# Review of nanobody variants against an Azotobacter group adhesin

A glutamate on one strand of the target, an adhesin from the Azotobacter group, stood out because all three binding loops of the starting nanobody (CDR1, CDR2 and CDR3) touched it. The site also offered aspartates, arginines, a valine and a loop histidine.

Target sequence: MALMALLFSAGTLADNDIRLRNMQLITMSHKTYLQGTGVNISGHDLENVAIDLDILKAGQVVGSRIAEARAIGADEAWRIWLPIDIAGSDGFRVRNIRSTRATSEGTAAH

Starting nanobody: EVQLVESGGGVVQPGRSLRLSCAASGFEIESYGMHWVRQAPGKGLEWIGNIKVEGETKYNPSLKSLVTISRDDSTNTLYLQMNSLRAEDTAIYYCARGRGESGRRDYWGKGTLVTVSS

Computed backbone of the complex, before any changes:
């Protein structure tokens, strides 16, 4: 399968808090998935992590998707496995990575 | 079920080397920071070092030249290589999974005893 490598490779993409590794489209039995790893490199616990993605076919954006994780602790990795239900898709572009640094808060035990 | 099982301990003569293993199950070892810690008889816990998700290692400065931490993601196993062992290295050796920004260790193995004796 030919991959269209526009401005981003399938390798590493990082922002202030999240480094993406080994991001790739995988096609199995008529279905396409975005697979990869998100590493929390911020030194802080993160909540509401989201990766905003454009999905490409022959270099044109044909849809968008969001990969989400509720919480990722400092120095922990998240395994991304996101179904892409767009026929003929052959690429992706990371548009934005969002997260909130968790604040330490006391939670009263019930 | 998260489990950590250390092995490779035993009685060893001073000056020798020893490699300890920590077999992990219930999680992917490459997704967490992992630690080695030891406790000598009558003493508190002593941190040996860690390996981060992306592979960087850090060591207790007093032990840095004597130990090496590595992992094998394909077998889900953490290793501790110890060289030039001395009697003061006699201890129970534990591996532990790190969690969050504090470096809290939520799961520990049962430990493996290393006795350095002539």
């Amino acid at each position: 399968m030919a991959l269209m490598a526009l401005l981003f490779s399938a390798g590493t993409l990082a922002d202030n808090d999240i480094r993406l590794r080994n991001m790739q489209l995988i096609t199995m039995s008529h279905k396409t998935y975005l697979q990869g790893t998100g590493v929390n490199i911020s030194g802080h616990d993160l909540e509401n992590v989201a990766i905003d993605l454009d999905i490409l076919k022959a270099g044109q954006v044909v849809g968008s998707r969001i990969a989400e994780a509720r919480a990722i602790g400092a120095d922990e990795a998240w395994r991304i496995w996101l179904p892409i239900d767009i026929a003929g898709s052959d690429g992706f572009r990371v548009r934005n990575i969002r997260s909130t640094r968790a604040t330490s808060e006391g939670t009263a035990a019930h | 079920e998260v489990q950590l099982v250390e092995s490779g301990g035993g009685v060893v003569q001073p000056g020798r080397s020893l490699r300890l293993s920590c077999a992990a199950s219930g999680f992917e070892i490459e997704s967490y920071g992992m630690h080695w810690v030891r406790q000598a008889p009558g003493k508190g816990l002593e941190w040996i070092g860690n390996i981060k998700v992306e592979g960087e290692t850090k060591y207790n400065p007093s032990l840095k030249s004597l130990v090496t931490i590595s992992r094998d993601d394909s077998t889900n196993t953490l290793y501790l290589q110890m060289n030039s062992l001395r009697a003061e290295d006699t201890a129970i050796y534990y591996c532990a999974r790190g969690r969050g920004e504090s470096g809290r260790r939520d799961y520990w193995g049962k430990g493996t005893l290393v006795t350095v004796s002539s």

All structures and binding effects described here came from computational prediction, and none was measured in a laboratory. Numbering is sequential along each chain and follows no antibody scheme.

That glutamate, target E76, met binder Y32, V53, R99 and G100. Binder E28 and E30 paired with target R79, and binder E54 with target R19. Each variant carried mutations in the binder and was compared with the baseline, the best design up to that point.

1. Predicted affinity after E to Y at position 54 and G to W at position 100 stood far below that of the baseline. Binder E54, in CDR2, had formed a salt bridge with target R19 and rested against V39, while G100, in CDR3, had hydrogen-bonded through its backbone to target E76. The variant could not be placed reliably, and the two effects could not be separated.

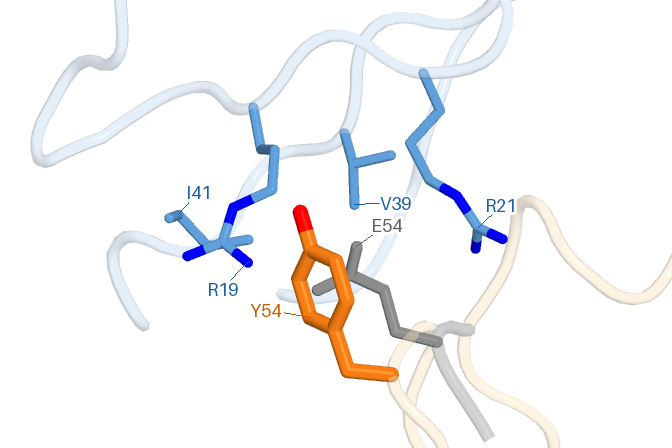
E to Y at position 54, with the old side chain gray, the new one orange, and target R19, R21, V39 and I41 blue. The close-ups each come from a single predicted structure, whose polar contacts are dashed; the text counts only contacts that most of the models share.

2. The predicted effect of K to N at position 52 was much weaker binding. The CDR2 lysine had lain against target D75, and no dependable complex emerged without it. A short, neutral asparagine may have lacked the reach or charge to suit that aspartate.

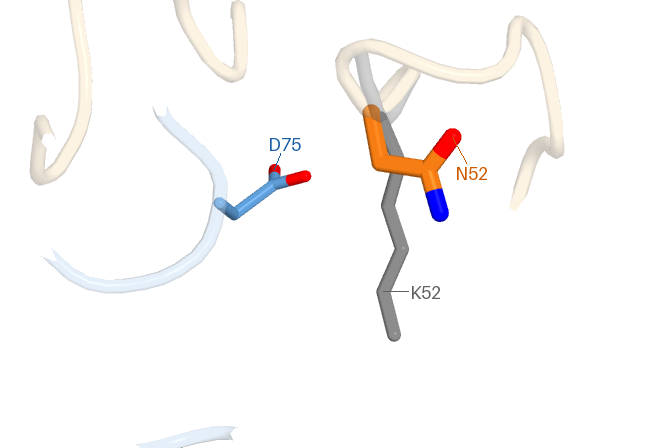
K to N at position 52, overlaid on the earlier pose beside target D75.

3. The variant with E to W at position 54 showed greatly reduced binding in the prediction. Its placement was uncertain, but tryptophan could not have kept the salt bridge to target R19, and its bulk may have fitted poorly beside V39.

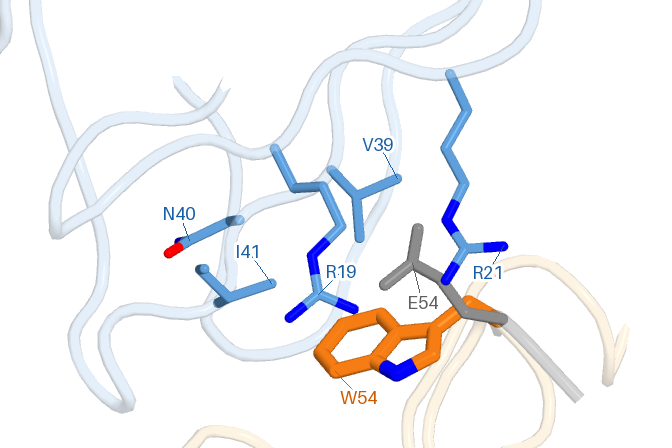
E to W at position 54, with target R19, R21, V39, N40 and I41.

4. Computed affinity after S to N at position 31 fell far below the baseline's. Binder S31, in CDR1, had shared a backbone-to-backbone hydrogen bond with target A77, and the variant had no clear binding mode. Such a bond draws two chains close, possibly leaving little room for a larger side chain.

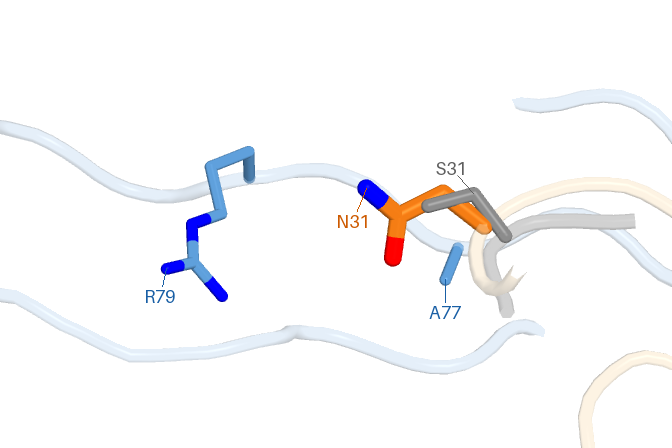
S to N at position 31, with target A77 and R79.

5. E to P at position 28 with G to A at position 100 was expected to weaken binding sharply. The salt bridge from CDR1 residue E28 to target R79 was no longer possible, and no trustworthy structure showed the fate of the bond from position 100 to target E76. Both mutations restricted backbone freedom, so either could have distorted its loop.

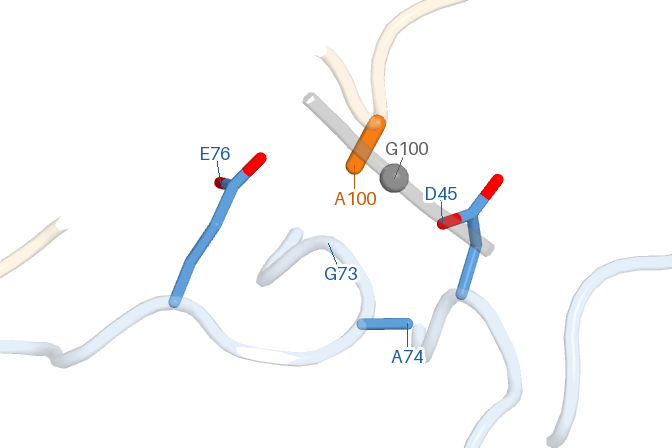
G to A at position 100, overlaid on the earlier pose with target D45, G73, A74 and E76.

6. The variant with Y to H at position 32 and E to M at position 101 showed much poorer modelled binding. Binder Y32 had leaned on target E76, while binder E101 had touched target H44 and hydrogen-bonded with D45 despite their like charges. Removing that repulsion was not enough to offset whatever the pair cost, and the unresolved placement left the cause open.

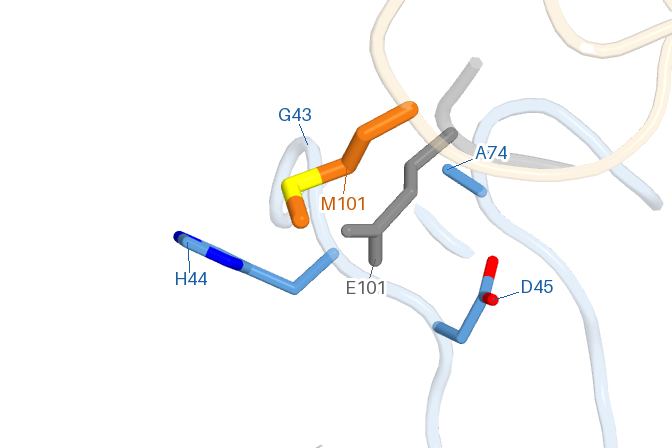
E to M at position 101, with target G43, H44, D45 and A74.

7. Predicted affinity after E to T at position 54 and G to P at position 100 lay far beneath the baseline's. No convincing complex resulted. Threonine lacked the charge to pair with target R19, and proline may have disrupted the backbone bond to target E76, but neither was tested alone.

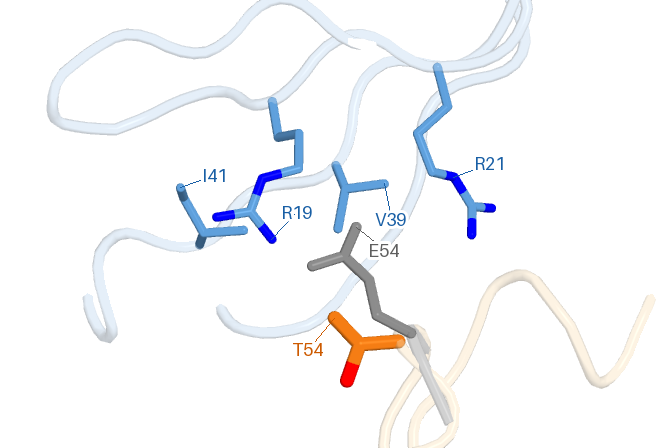
E to T at position 54, overlaid on the earlier pose with target R19, R21, V39 and I41.

8. The computed effect of E to F at position 28 was stronger binding. Phenylalanine gave up the salt bridge to target R79 but still lay against it, suggesting that an aromatic ring suited the arginine's flat head or long stem. Elsewhere, binder E101 gained a hydrogen bond to target H44 and lost its packing against D45. This variant became the baseline.

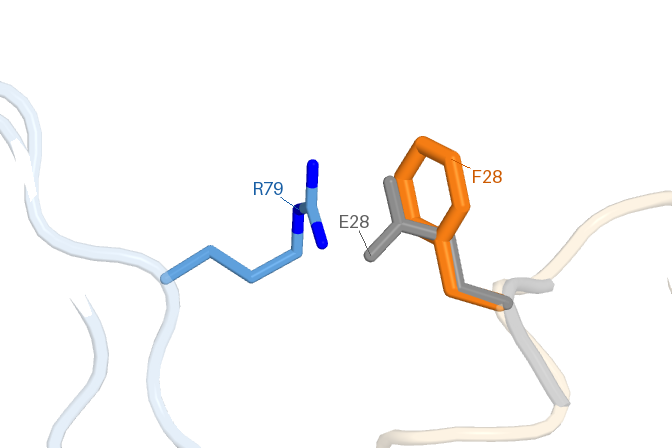
E to F at position 28, beside target R79.

9. The variant with Y to F at position 32 and G to A at position 33 showed essentially unchanged predicted binding. The ring still rested on target E76, and position 33 still only grazed target D75. The tyrosine hydroxyl therefore seemed dispensable, at least in this pairing, and neither mutation was kept.

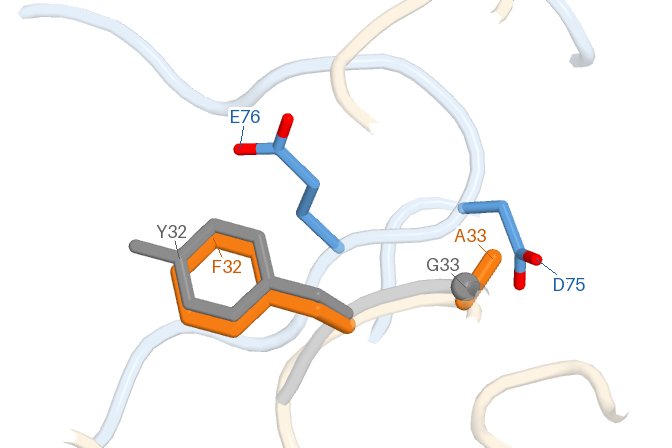
Y to F at position 32 and G to A at position 33, with target D75 and E76.

10. Modelled affinity after E to Y at position 54, now made alone, stood far below that of the baseline. The variant found no reliable position on the target. As with tryptophan, an aromatic ring apparently could not replace the carboxylate paired with target R19.

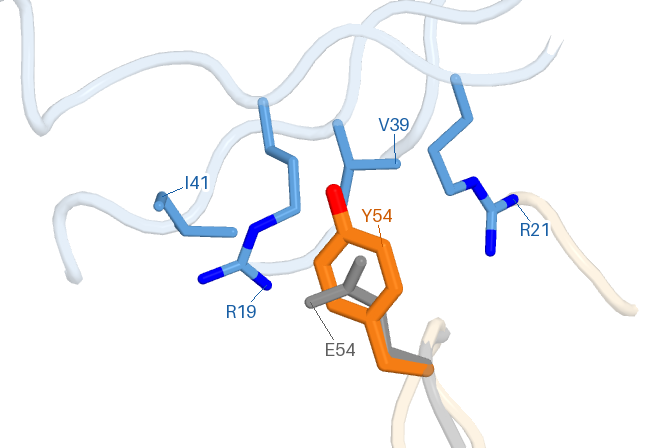
E to Y at position 54, overlaid on the earlier pose with target R19, R21, V39 and I41.

11. The expected effect of S to E at position 31 was far weaker binding. Glutamate kept the backbone bond and packing with target A77, but the nanobody shifted, and its G33 gained a backbone bond to target D75. Together with the asparagine result, this suggested that larger side chains were hard to accommodate here.

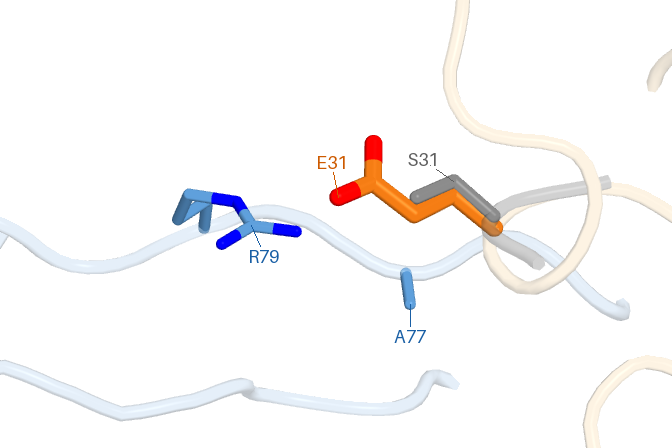
S to E at position 31, with target A77 and R79.

12. The variant with F to E at position 28 and G to V at position 100 showed a large drop in computed binding. It gave up the ring on target R79 and could not be positioned with confidence. Since only the valine distinguished it from the starting design, the backbone contact with target E76 probably favored glycine's small size or flexibility.

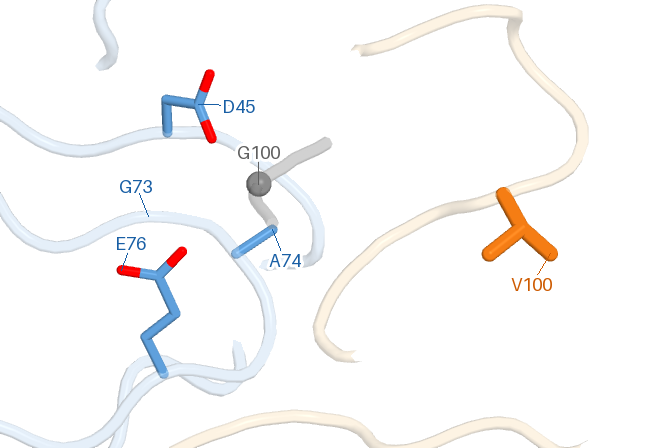
G to V at position 100, overlaid on the earlier pose with target D45, G73, A74 and E76.

13. Predicted affinity after R to H at position 99 was far lower than the baseline's. The CDR3 arginine had pressed against target E76 and formed a salt bridge with it, whereas histidine made only a hydrogen bond. Binder G33 gained a backbone bond to target D75, which apparently could not make up for losing a long, positive side chain.

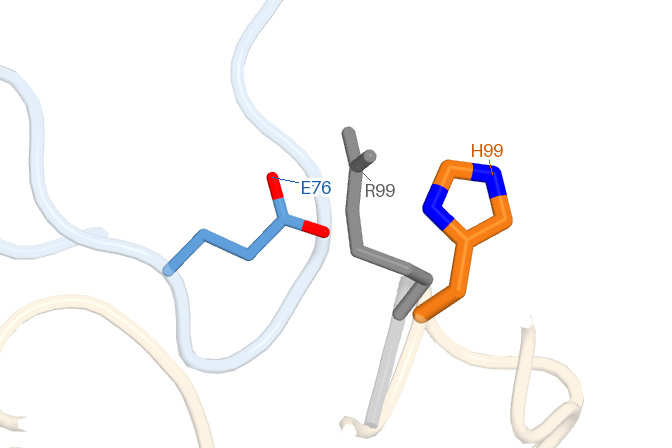
R to H at position 99, beside target E76.

14. E to D at position 30 with R to L at position 105 was predicted to strengthen binding. The shorter CDR1 acid kept the salt bridge to target R79, while position 105, in CDR3, had no consistent target contact before or after. Binder G33 gained the backbone bond to target D75, but so had two much poorer variants, so the contacts did not fully explain the gain. Neither mutation could be credited alone, and both entered the baseline.

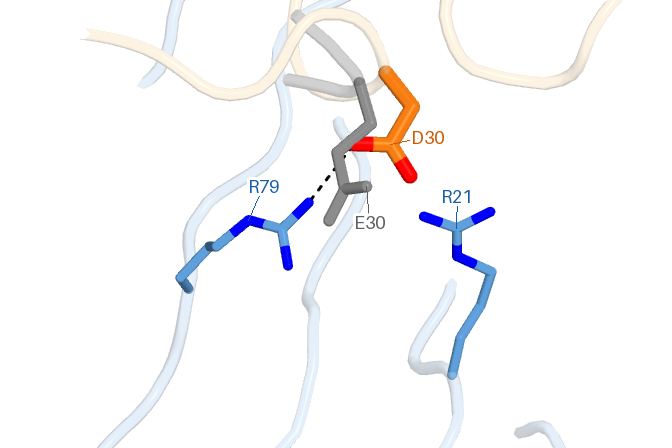
E to D at position 30, with target R21 and R79.

15. The variant with G to H at position 98 showed reduced modelled binding. The CDR3 glycine had only brushed target E76, and histidine made similarly faint contact with A74 and E76. Binder E101 lost its hydrogen bond to target H44 and settled against D45 again, hinting that the added bulk had nudged the loop.

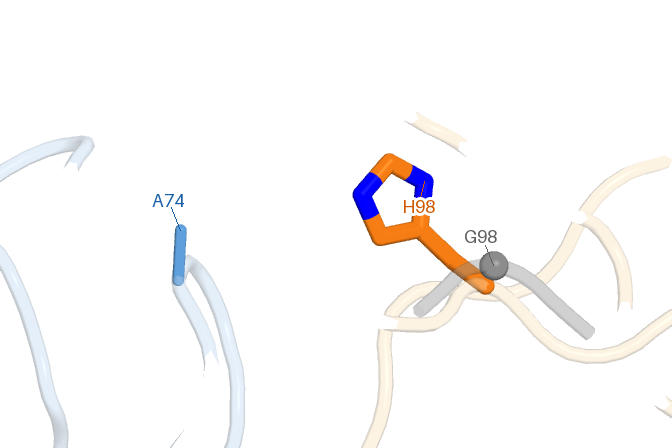
G to H at position 98, beside target A74.

16. Computed affinity after V to E at position 53 dropped far below that of the baseline. The CDR2 valine had nestled against target V39, D75 and E76, with a backbone hydrogen bond to D75. No credible arrangement emerged for glutamate, which plausibly spoiled the nonpolar contact and brought a negative charge beside two acids.

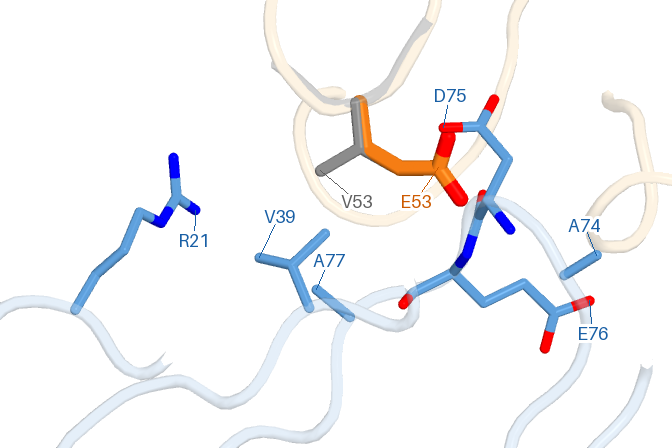
V to E at position 53, overlaid on the earlier pose with target R21, V39, A74, D75, E76 and A77.

The best design was variant 14, which carried E to F at position 28, E to D at position 30 and R to L at position 105. Its predicted binding was far better than that of the starting design, and its interface was modelled with confidence.

Final nanobody: EVQLVESGGGVVQPGRSLRLSCAASGFFIDSYGMHWVRQAPGKGLEWIGNIKVEGETKYNPSLKSLVTISRDDSTNTLYLQMNSLRAEDTAIYYCARGRGESGRLDYWGKGTLVTVSS

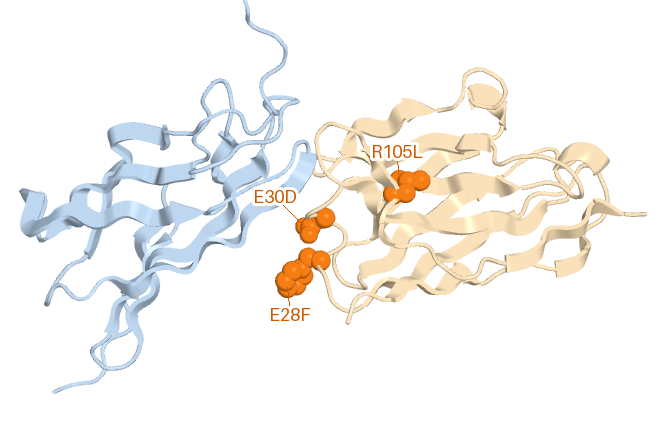
The final complex, with the target pale blue, the binder pale orange and the side chains that differ from the start as orange spheres.

The predictions favored a binder that met the target strand from D75 to A77 with backbone hydrogen bonds, made by S31, G33, V53 and G100. Around these, they favored matched charges: binder R99 against target E76, binder E54 against target R19, and an acid at position 30 against target R79. Phenylalanine at position 28 suited R79 better than glutamate did. The remaining packing came largely from lysine at 52, a compact nonpolar residue at 53 and either tyrosine or phenylalanine at 32. Binder E101 engaged target H44 and D45 and formed a salt bridge with the target's own R101.

The predictions disfavored larger side chains at binder positions 31, 98 and probably 100, aromatic rings at 54, an acid at 53, and the shorter, largely neutral replacements tried for K52 and R99.